# Minibinder design against a KANL3/Tex30 hydrolase-like protein

The target is a KANL3/Tex30 alpha/beta hydrolase-like domain-containing protein from Actinomycetota.

Target sequence: MIAGVVLFPGAGTSASHQSLIAIETAINSASTKIKVARCDFEYRKAGKSFPDKTPVLIETVRKAITQAAHDWGCKTNQIVIGGRSMGGRMCSMAVANTENELEVAGLVCVCYPLHPPKQPSKLRSEHLPRVTAPTLFISGTRDEFGTVEELTAATLPMNNKKHVWIDGARHDLKNRDVEVGEIIANWIVDL

Starting minibinder: MTGKELFKSLSDEQQDRLLWQFVAIKEDSDGGDFKKEYKKLRKKGLSEKEAYKKAYKKLFGDLDVSEADENLLLDLFYEQAKKQMPELFK

The two are predicted to dock like this:
Amino acid sequence: MIAGVVLFPGAGTSASHQSLIAIETAINSASTKIKVARCDFEYRKAGKSFPDKTPVLIETVRKAITQAAHDWGCKTNQIVIGGRSMGGRMCSMAVANTENELEVAGLVCVCYPLHPPKQPSKLRSEHLPRVTAPTLFISGTRDEFGTVEELTAATLPMNNKKHVWIDGARHDLKNRDVEVGEIIANWIVDL
Amino acid sequence: MTGKELFKSLSDEQQDRLLWQFVAIKEDSDGGDFKKEYKKLRKKGLSEKEAYKKAYKKLFGDLDVSEADENLLLDLFYEQAKKQMPELFK
């Protein structure tokens, strides 16, 4: 069963962002057995504003889940990883890596940033078919980084995914953090 | 006021958007649309900084700030690009 959850923030925020705290709160309300860690990327810990290169970000995800498994006395395949925006995307890339495999219990992508604004052909989805773990995508229907149609199409090759759409919400999911956290917690306890 | 100070004063959403755009440029630096536009502007005689800033605005549009603030932010992002993406400027 699920032993824990490891969460990462977006590029401009930290592990203390209300979106991640709301997820942790909802999980703690739904289960006394599931542990939660909210993790910062290295550039954030160093007080820097600009993200490290992608391989460094992915390595932080791998180290964090490995450390969490050790600290919690479990295996990584009992841990759900995920995050908001860039954080979720980095998690998806970590578990999609076929040369350095990482088995997880599930993946959560909040506001998956499919493409840069105004550049819908620049999809960040090539790795997604290699993600075999159960995956939850939660995004606003007005998200500038990917429409309902675009993200649905980009994830079609994934065999084990679920989409939850937050009607009217943009990339920031303004005022919807509690609702989103509860959806995620319920999905996790049903895994 | 420095570009760094200005950036830190922006909302979380604006910081996320700008940083994600920077990540997108990093990922595209080896032959993507940003590099193509940057190189085109360099051939027209623009400096490295001005070509970077103009290519940025063409691909991502104007920022939702004053023109003076936009210049400070784009100068900051250009300096970070010089550090993190030296290959773009070869």

All structures and effects on binding described here are computed estimates that have not been tested experimentally.

## Binder helix 2 and its neighbors

The first design combines F7S, L19G and F22I, and predicted binding is much weaker. Originally, binder Phe7 rests against target Ser49, Leu19 against Ala11, Phe50 and Pro51, and Phe22 against Phe50. The variant cannot be placed reliably, so its contacts are unknown. Lost hydrophobic surface and a helix-weakening glycine are plausible causes, and the starting design stays.

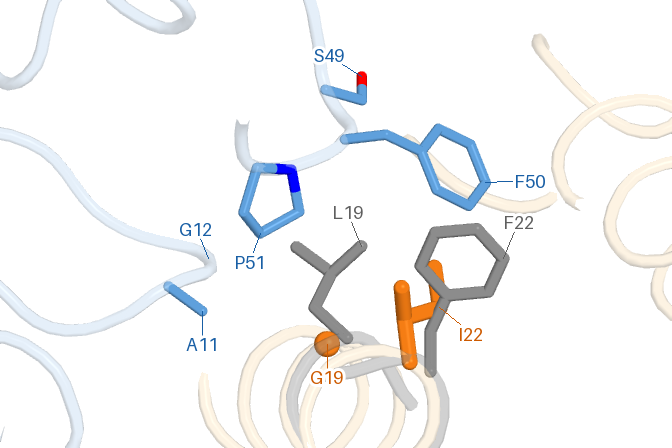
L19G and F22I, overlaid on the earlier pose near target Ala11, Phe50 and Pro51, with old side chains gray, new ones orange and target residues blue. Dashes in these pictures mark polar contacts in a single prediction; the text goes by what most predictions agree on, which may be fewer bonds.

With E13S, W20E and K26R, the next design far outperforms the start in silico. Binder Ser13 removes a negative charge near target Glu144 and Asp172. Binder Trp20 lay against target Arg89, Pro113, Pro116, Arg124 and Phe145. Its replacement, Glu20, still touches Pro113 and Phe145, but also hydrogen-bonds to Ser85 and the Met86 backbone and forms a salt bridge with Arg124. Binder Arg26 keeps the lysine's hydrogen bonds to the backbone of target Pro51 and Asp52 and adds contact with Lys53, to which binder Gln84 gains a backbone hydrogen bond. Better charge matching may explain the gain, though no single change can claim it. All three are carried forward.

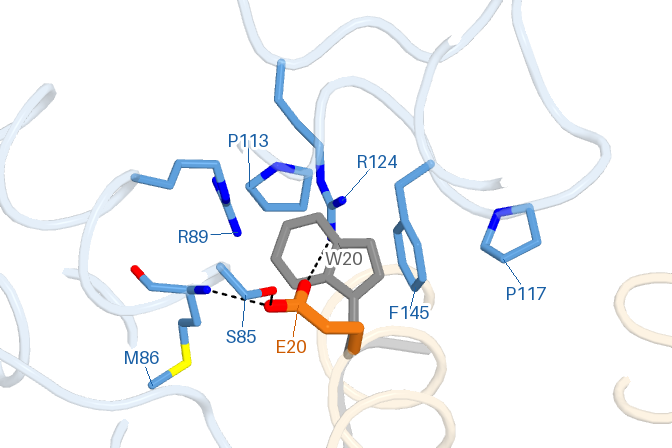
W20E among target Ser85, Met86, Pro113, Arg124 and Phe145.

E20K reduces predicted binding relative to this new best design. The binder's lysine hydrogen-bonds to target Ser85 and His171 but loses the bonds to Met86 and Arg124. Although binder Asp28 now pairs with Arg124, the result suggests that this pocket prefers an acid. Glu20 stays.

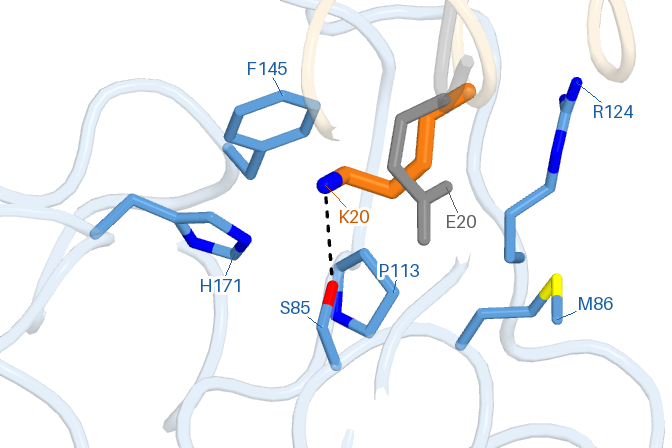
E20K beside target Ser85, Arg124 and His171.

The predicted effect of L19Y is strongly negative. The binder's tyrosine keeps the leucine's contacts, reaches target Gly12 and hydrogen-bonds to the Ser49 backbone. Elsewhere, however, binder Phe7 leaves target Ser49, Glu27 loses its salt bridge to Arg124, and Gln84 loses its bond to Lys53. The larger ring probably shifts the surrounding interface, and Leu19 is retained.

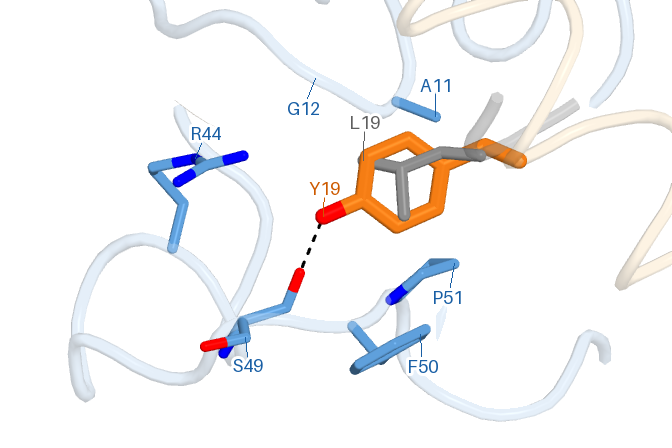
L19Y near target Ala11, Gly12, Ser49, Phe50 and Pro51.

A design with E20A, L76F and Q84R is far inferior by the score and is dropped. Binder Ala20 touches only target Phe145, giving up the glutamate's polar bonds. Binder Phe76 meets target Phe50 as the leucine did, while Arg84 trades the bond to Lys53 for contact with Phe50. The emptied pocket is a likely cause, but it is not isolated here.

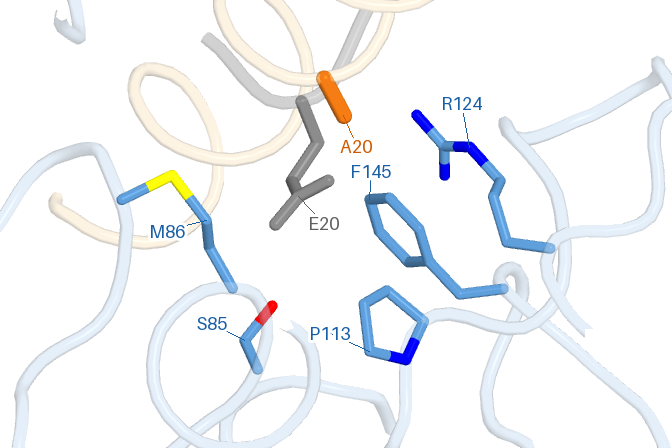
E20A with target Ser85, Met86, Arg124 and Phe145.

D16E improves predicted binding and joins the best design so far. Binder Asp16 hydrogen-bonded to the backbone of target Ala11 and Gly12 and formed a salt bridge with target Arg84. Glu16 keeps only the salt bridge, so the contacts alone do not explain the gain. Glutamate may reach the arginine more comfortably, and it generally suits a helix better than aspartate does.

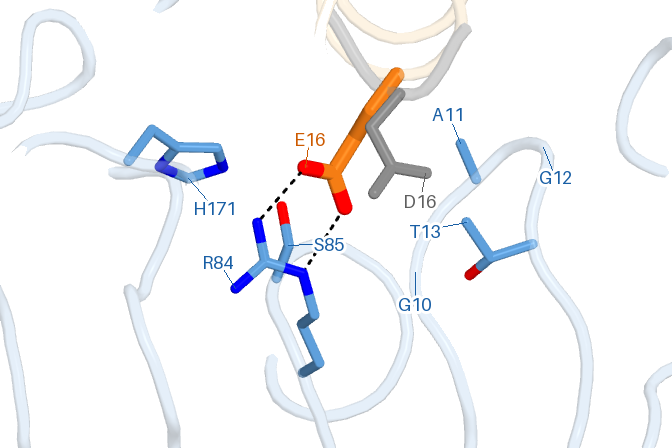
D16E near target Ala11, Gly12 and Arg84.

## The patch around target Phe50

With F77W, predicted binding is weaker, so binder Phe77 remains. Either ring lies against target Phe50. Meanwhile, binder Glu20 gains contact with target Met86 and loses a backbone hydrogen bond that it makes with Arg124 in the best design so far. The bulkier indole may nudge the binder, though the contacts give no clear cause.

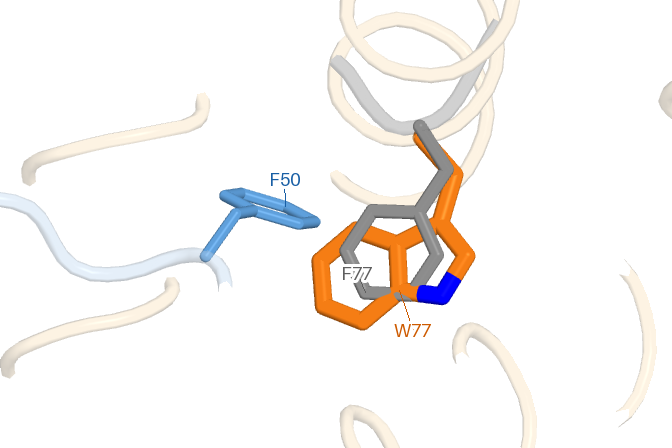
F77W beside target Phe50.

F7Q leaves predicted binding essentially unchanged and is not adopted. The binder's phenylalanine sat against target Ser49, whereas the glutamine only grazes Ser49 and Phe50, and binder Glu20 loses its backbone bond to Arg124. An aromatic ring appears dispensable here.

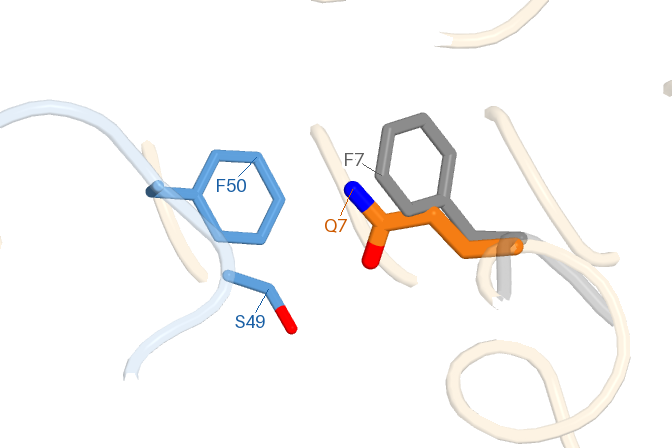
F7Q near target Ser49 and Phe50.

The combination of F22L, Q80M and Q84N underperforms in silico and is set aside. Binder positions 22 and 80 still touch target Phe50, and Asn84 joins them at the cost of the Lys53 bond. Binder Arg26 and Met85 also meet Phe50, but Leu19 loses Phe50 and Pro51, and Phe7 loses Ser49. This rearrangement may matter more than the added contacts.

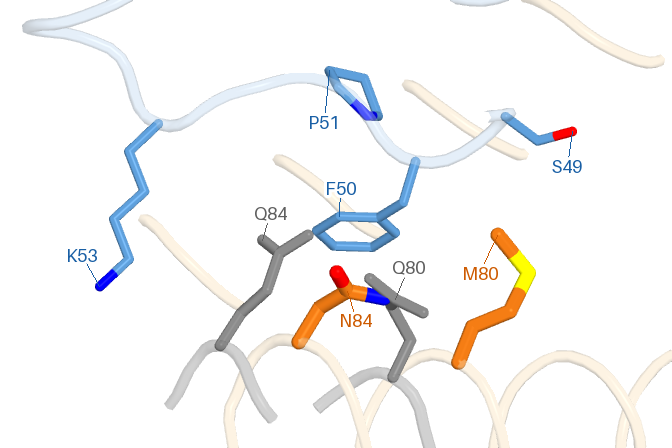
Q84N and Q80M near target Phe50, Pro51 and Lys53.

## Around target Phe145 and Arg124

R17K is about level with the best design so far, so binder Arg17 stays. Both side chains lie along target Pro117 and Phe145, but the lysine lacks the arginine's salt bridge to Glu144. That pairing seems to contribute little.

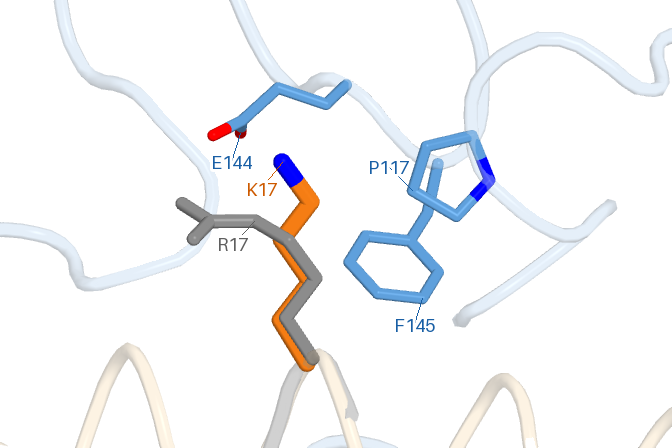
R17K beside target Pro117, Glu144 and Phe145.

Predicted binding is reduced when E20S, F22Y and F77I are made together, and none is kept. Binder Ser20 hydrogen-bonds to target Arg124 and touches Phe145, but lacks the salt bridge and no longer reaches Ser85, Met86 or Pro113. Binder Tyr22 and Ile77 both remain against target Phe50. New hydrogen bonds from binder Asp12 to target His17 and from Gln84 to the Pro51 backbone do not compensate. The result fits a preference for Glu20, although the other changes may contribute.

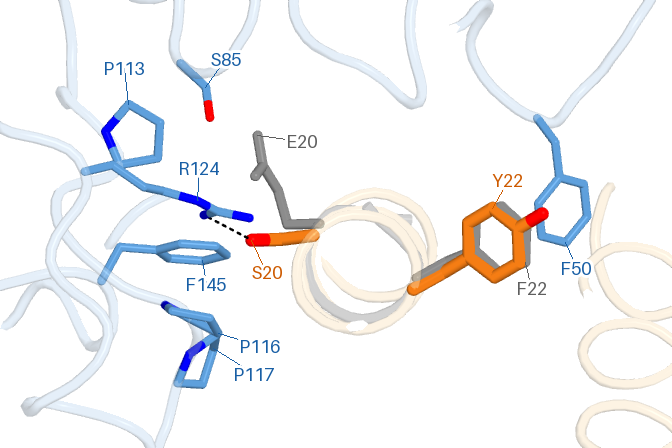
E20S and F22Y with target Phe50, Ser85, Arg124 and Phe145.

## Target loops and the edges of the interface

L59Q has a neutral predicted effect and is not carried forward. Binder Leu59 makes a backbone hydrogen bond with target Gln119, whereas Gln59 simply touches it. Binder Glu20 also loses its backbone bond to target Arg124, and Glu27 its hydrogen bond to Thr54, apparently at little cost.

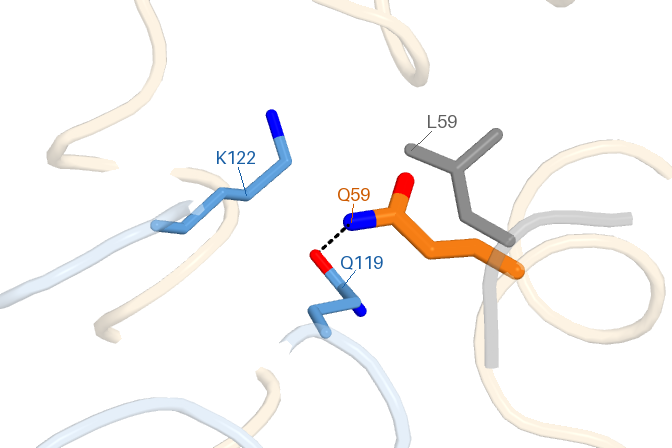
L59Q near target Gln119 and Lys122.

Q80K scores about the same as the best design so far, which keeps Gln80. Both binder side chains lean on target Phe50, presumably through their methylene groups, which would make the tip less important. Binder Glu27 again loses its bond to target Thr54.

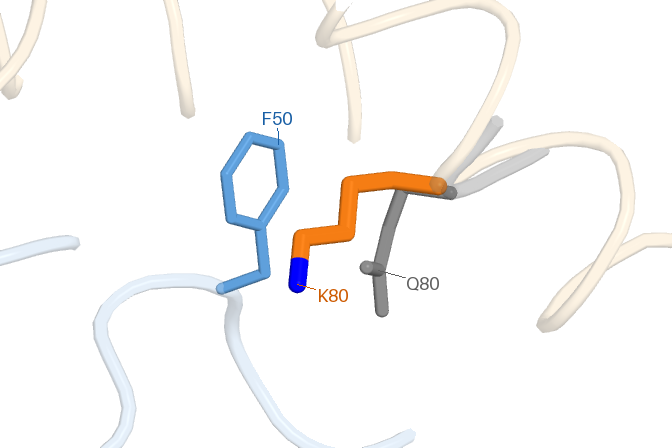
Q80K beside target Phe50.

For D33E, predicted binding is practically unchanged, and binder Asp33 stays. The glutamate still touches target Lys122 but no longer forms a salt bridge with it. Binder Asp28 also pairs with that lysine, which may soften the loss.

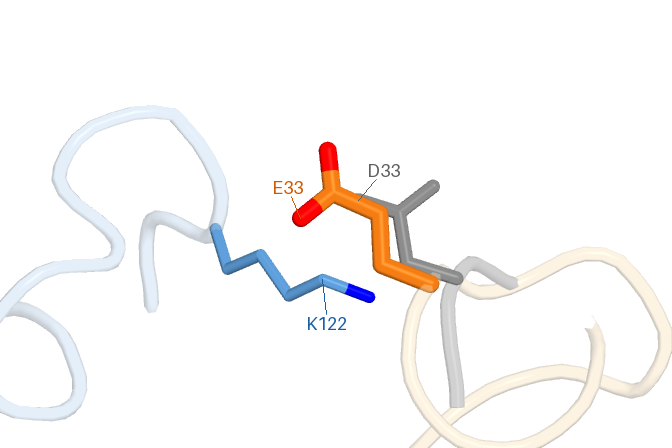
D33E beside target Lys122.

R26L makes no clear difference in silico and is not kept. The binder's leucine retains contact with target Lys53 but cannot hydrogen-bond to the Pro51 and Asp52 backbone. Binder Gln84 now bonds to the Pro51 backbone and Glu87 pairs with Lys53, perhaps offsetting this and smaller losses elsewhere.

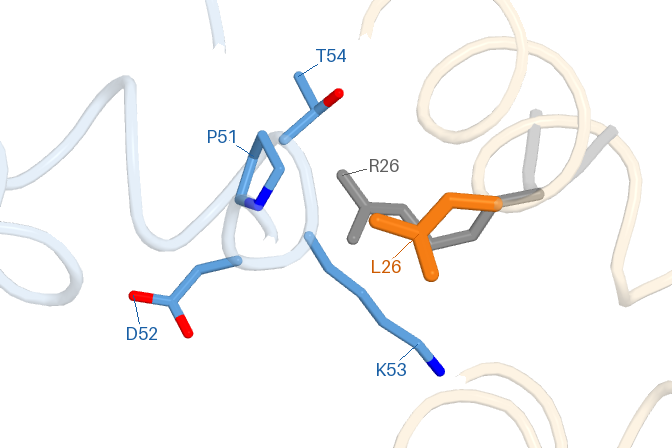
R26L near target Pro51, Asp52 and Lys53.

With R17E, R26Y and Q80P, predicted binding is far weaker, and the design is discarded. Binder Glu17 still meets target Pro117 and Phe145, but puts an acid where arginine paired with Glu144. Binder Tyr26 touches target Lys53 without the backbone bonds, and Pro80 still touches Phe50. Binder Glu20 also loses target Phe145, and Ala24 loses Pro116. Since those polar bonds seemed dispensable earlier, charge repulsion or a proline distorting helix 5 is the likelier cause.

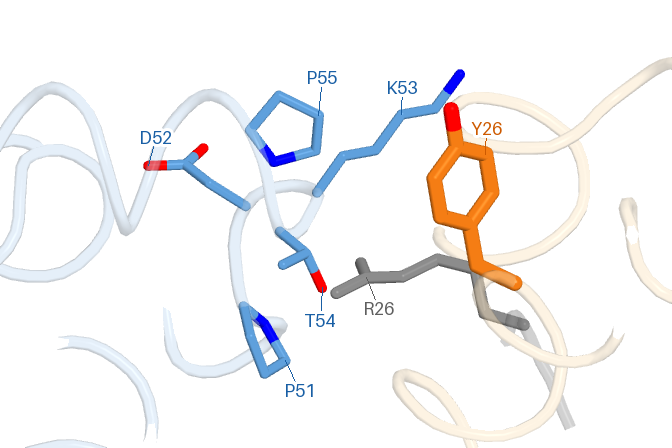
R26Y near target Pro51, Asp52 and Lys53.

## What the predictions favor

The best design overall carries E13S, D16E, W20E and K26R. It far outperforms the start in silico, and its interface is predicted with confidence.

Final sequence: MTGKELFKSLSDSQQERLLEQFVAIREDSDGGDFKKEYKKLRKKGLSEKEAYKKAYKKLFGDLDVSEADENLLLDLFYEQAKKQMPELFK

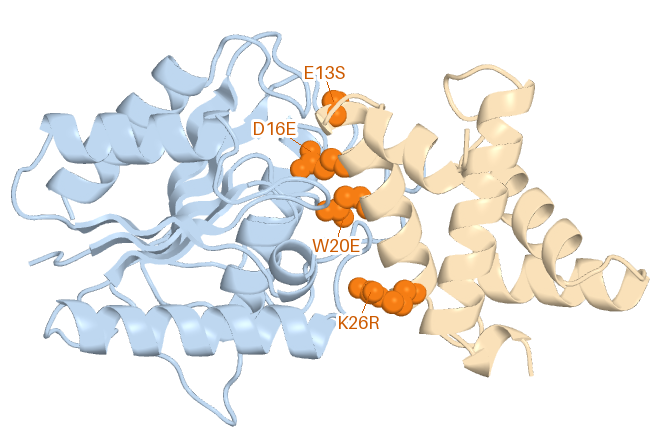
The final complex, with the target pale blue, the binder pale orange and side chains that differ from the start shown as orange spheres.

Binder helix 2 carries most of the interface. The predictions favor glutamate at position 16, facing target Arg84, and at position 20, reaching Ser85, Met86 and Arg124. Binder Glu27, never varied, adds salt bridges to target Arg89 and Arg124.

Around target Phe50 and Pro51, the predictions favor hydrophobic side chains of the existing size, especially binder Leu19 and Phe77, accompanied by Phe22 and Leu76. Binder positions 7, 17, 26, 33, 59 and 80 each tolerate the single substitution tried.

The predictions argue against larger rings at binder positions 19 and 77 and against lysine at 20. Less certainly, because these changes came in groups, they also disfavor small residues at 19 or 20, acids near target Glu144 and Asp172, and proline in helix 5.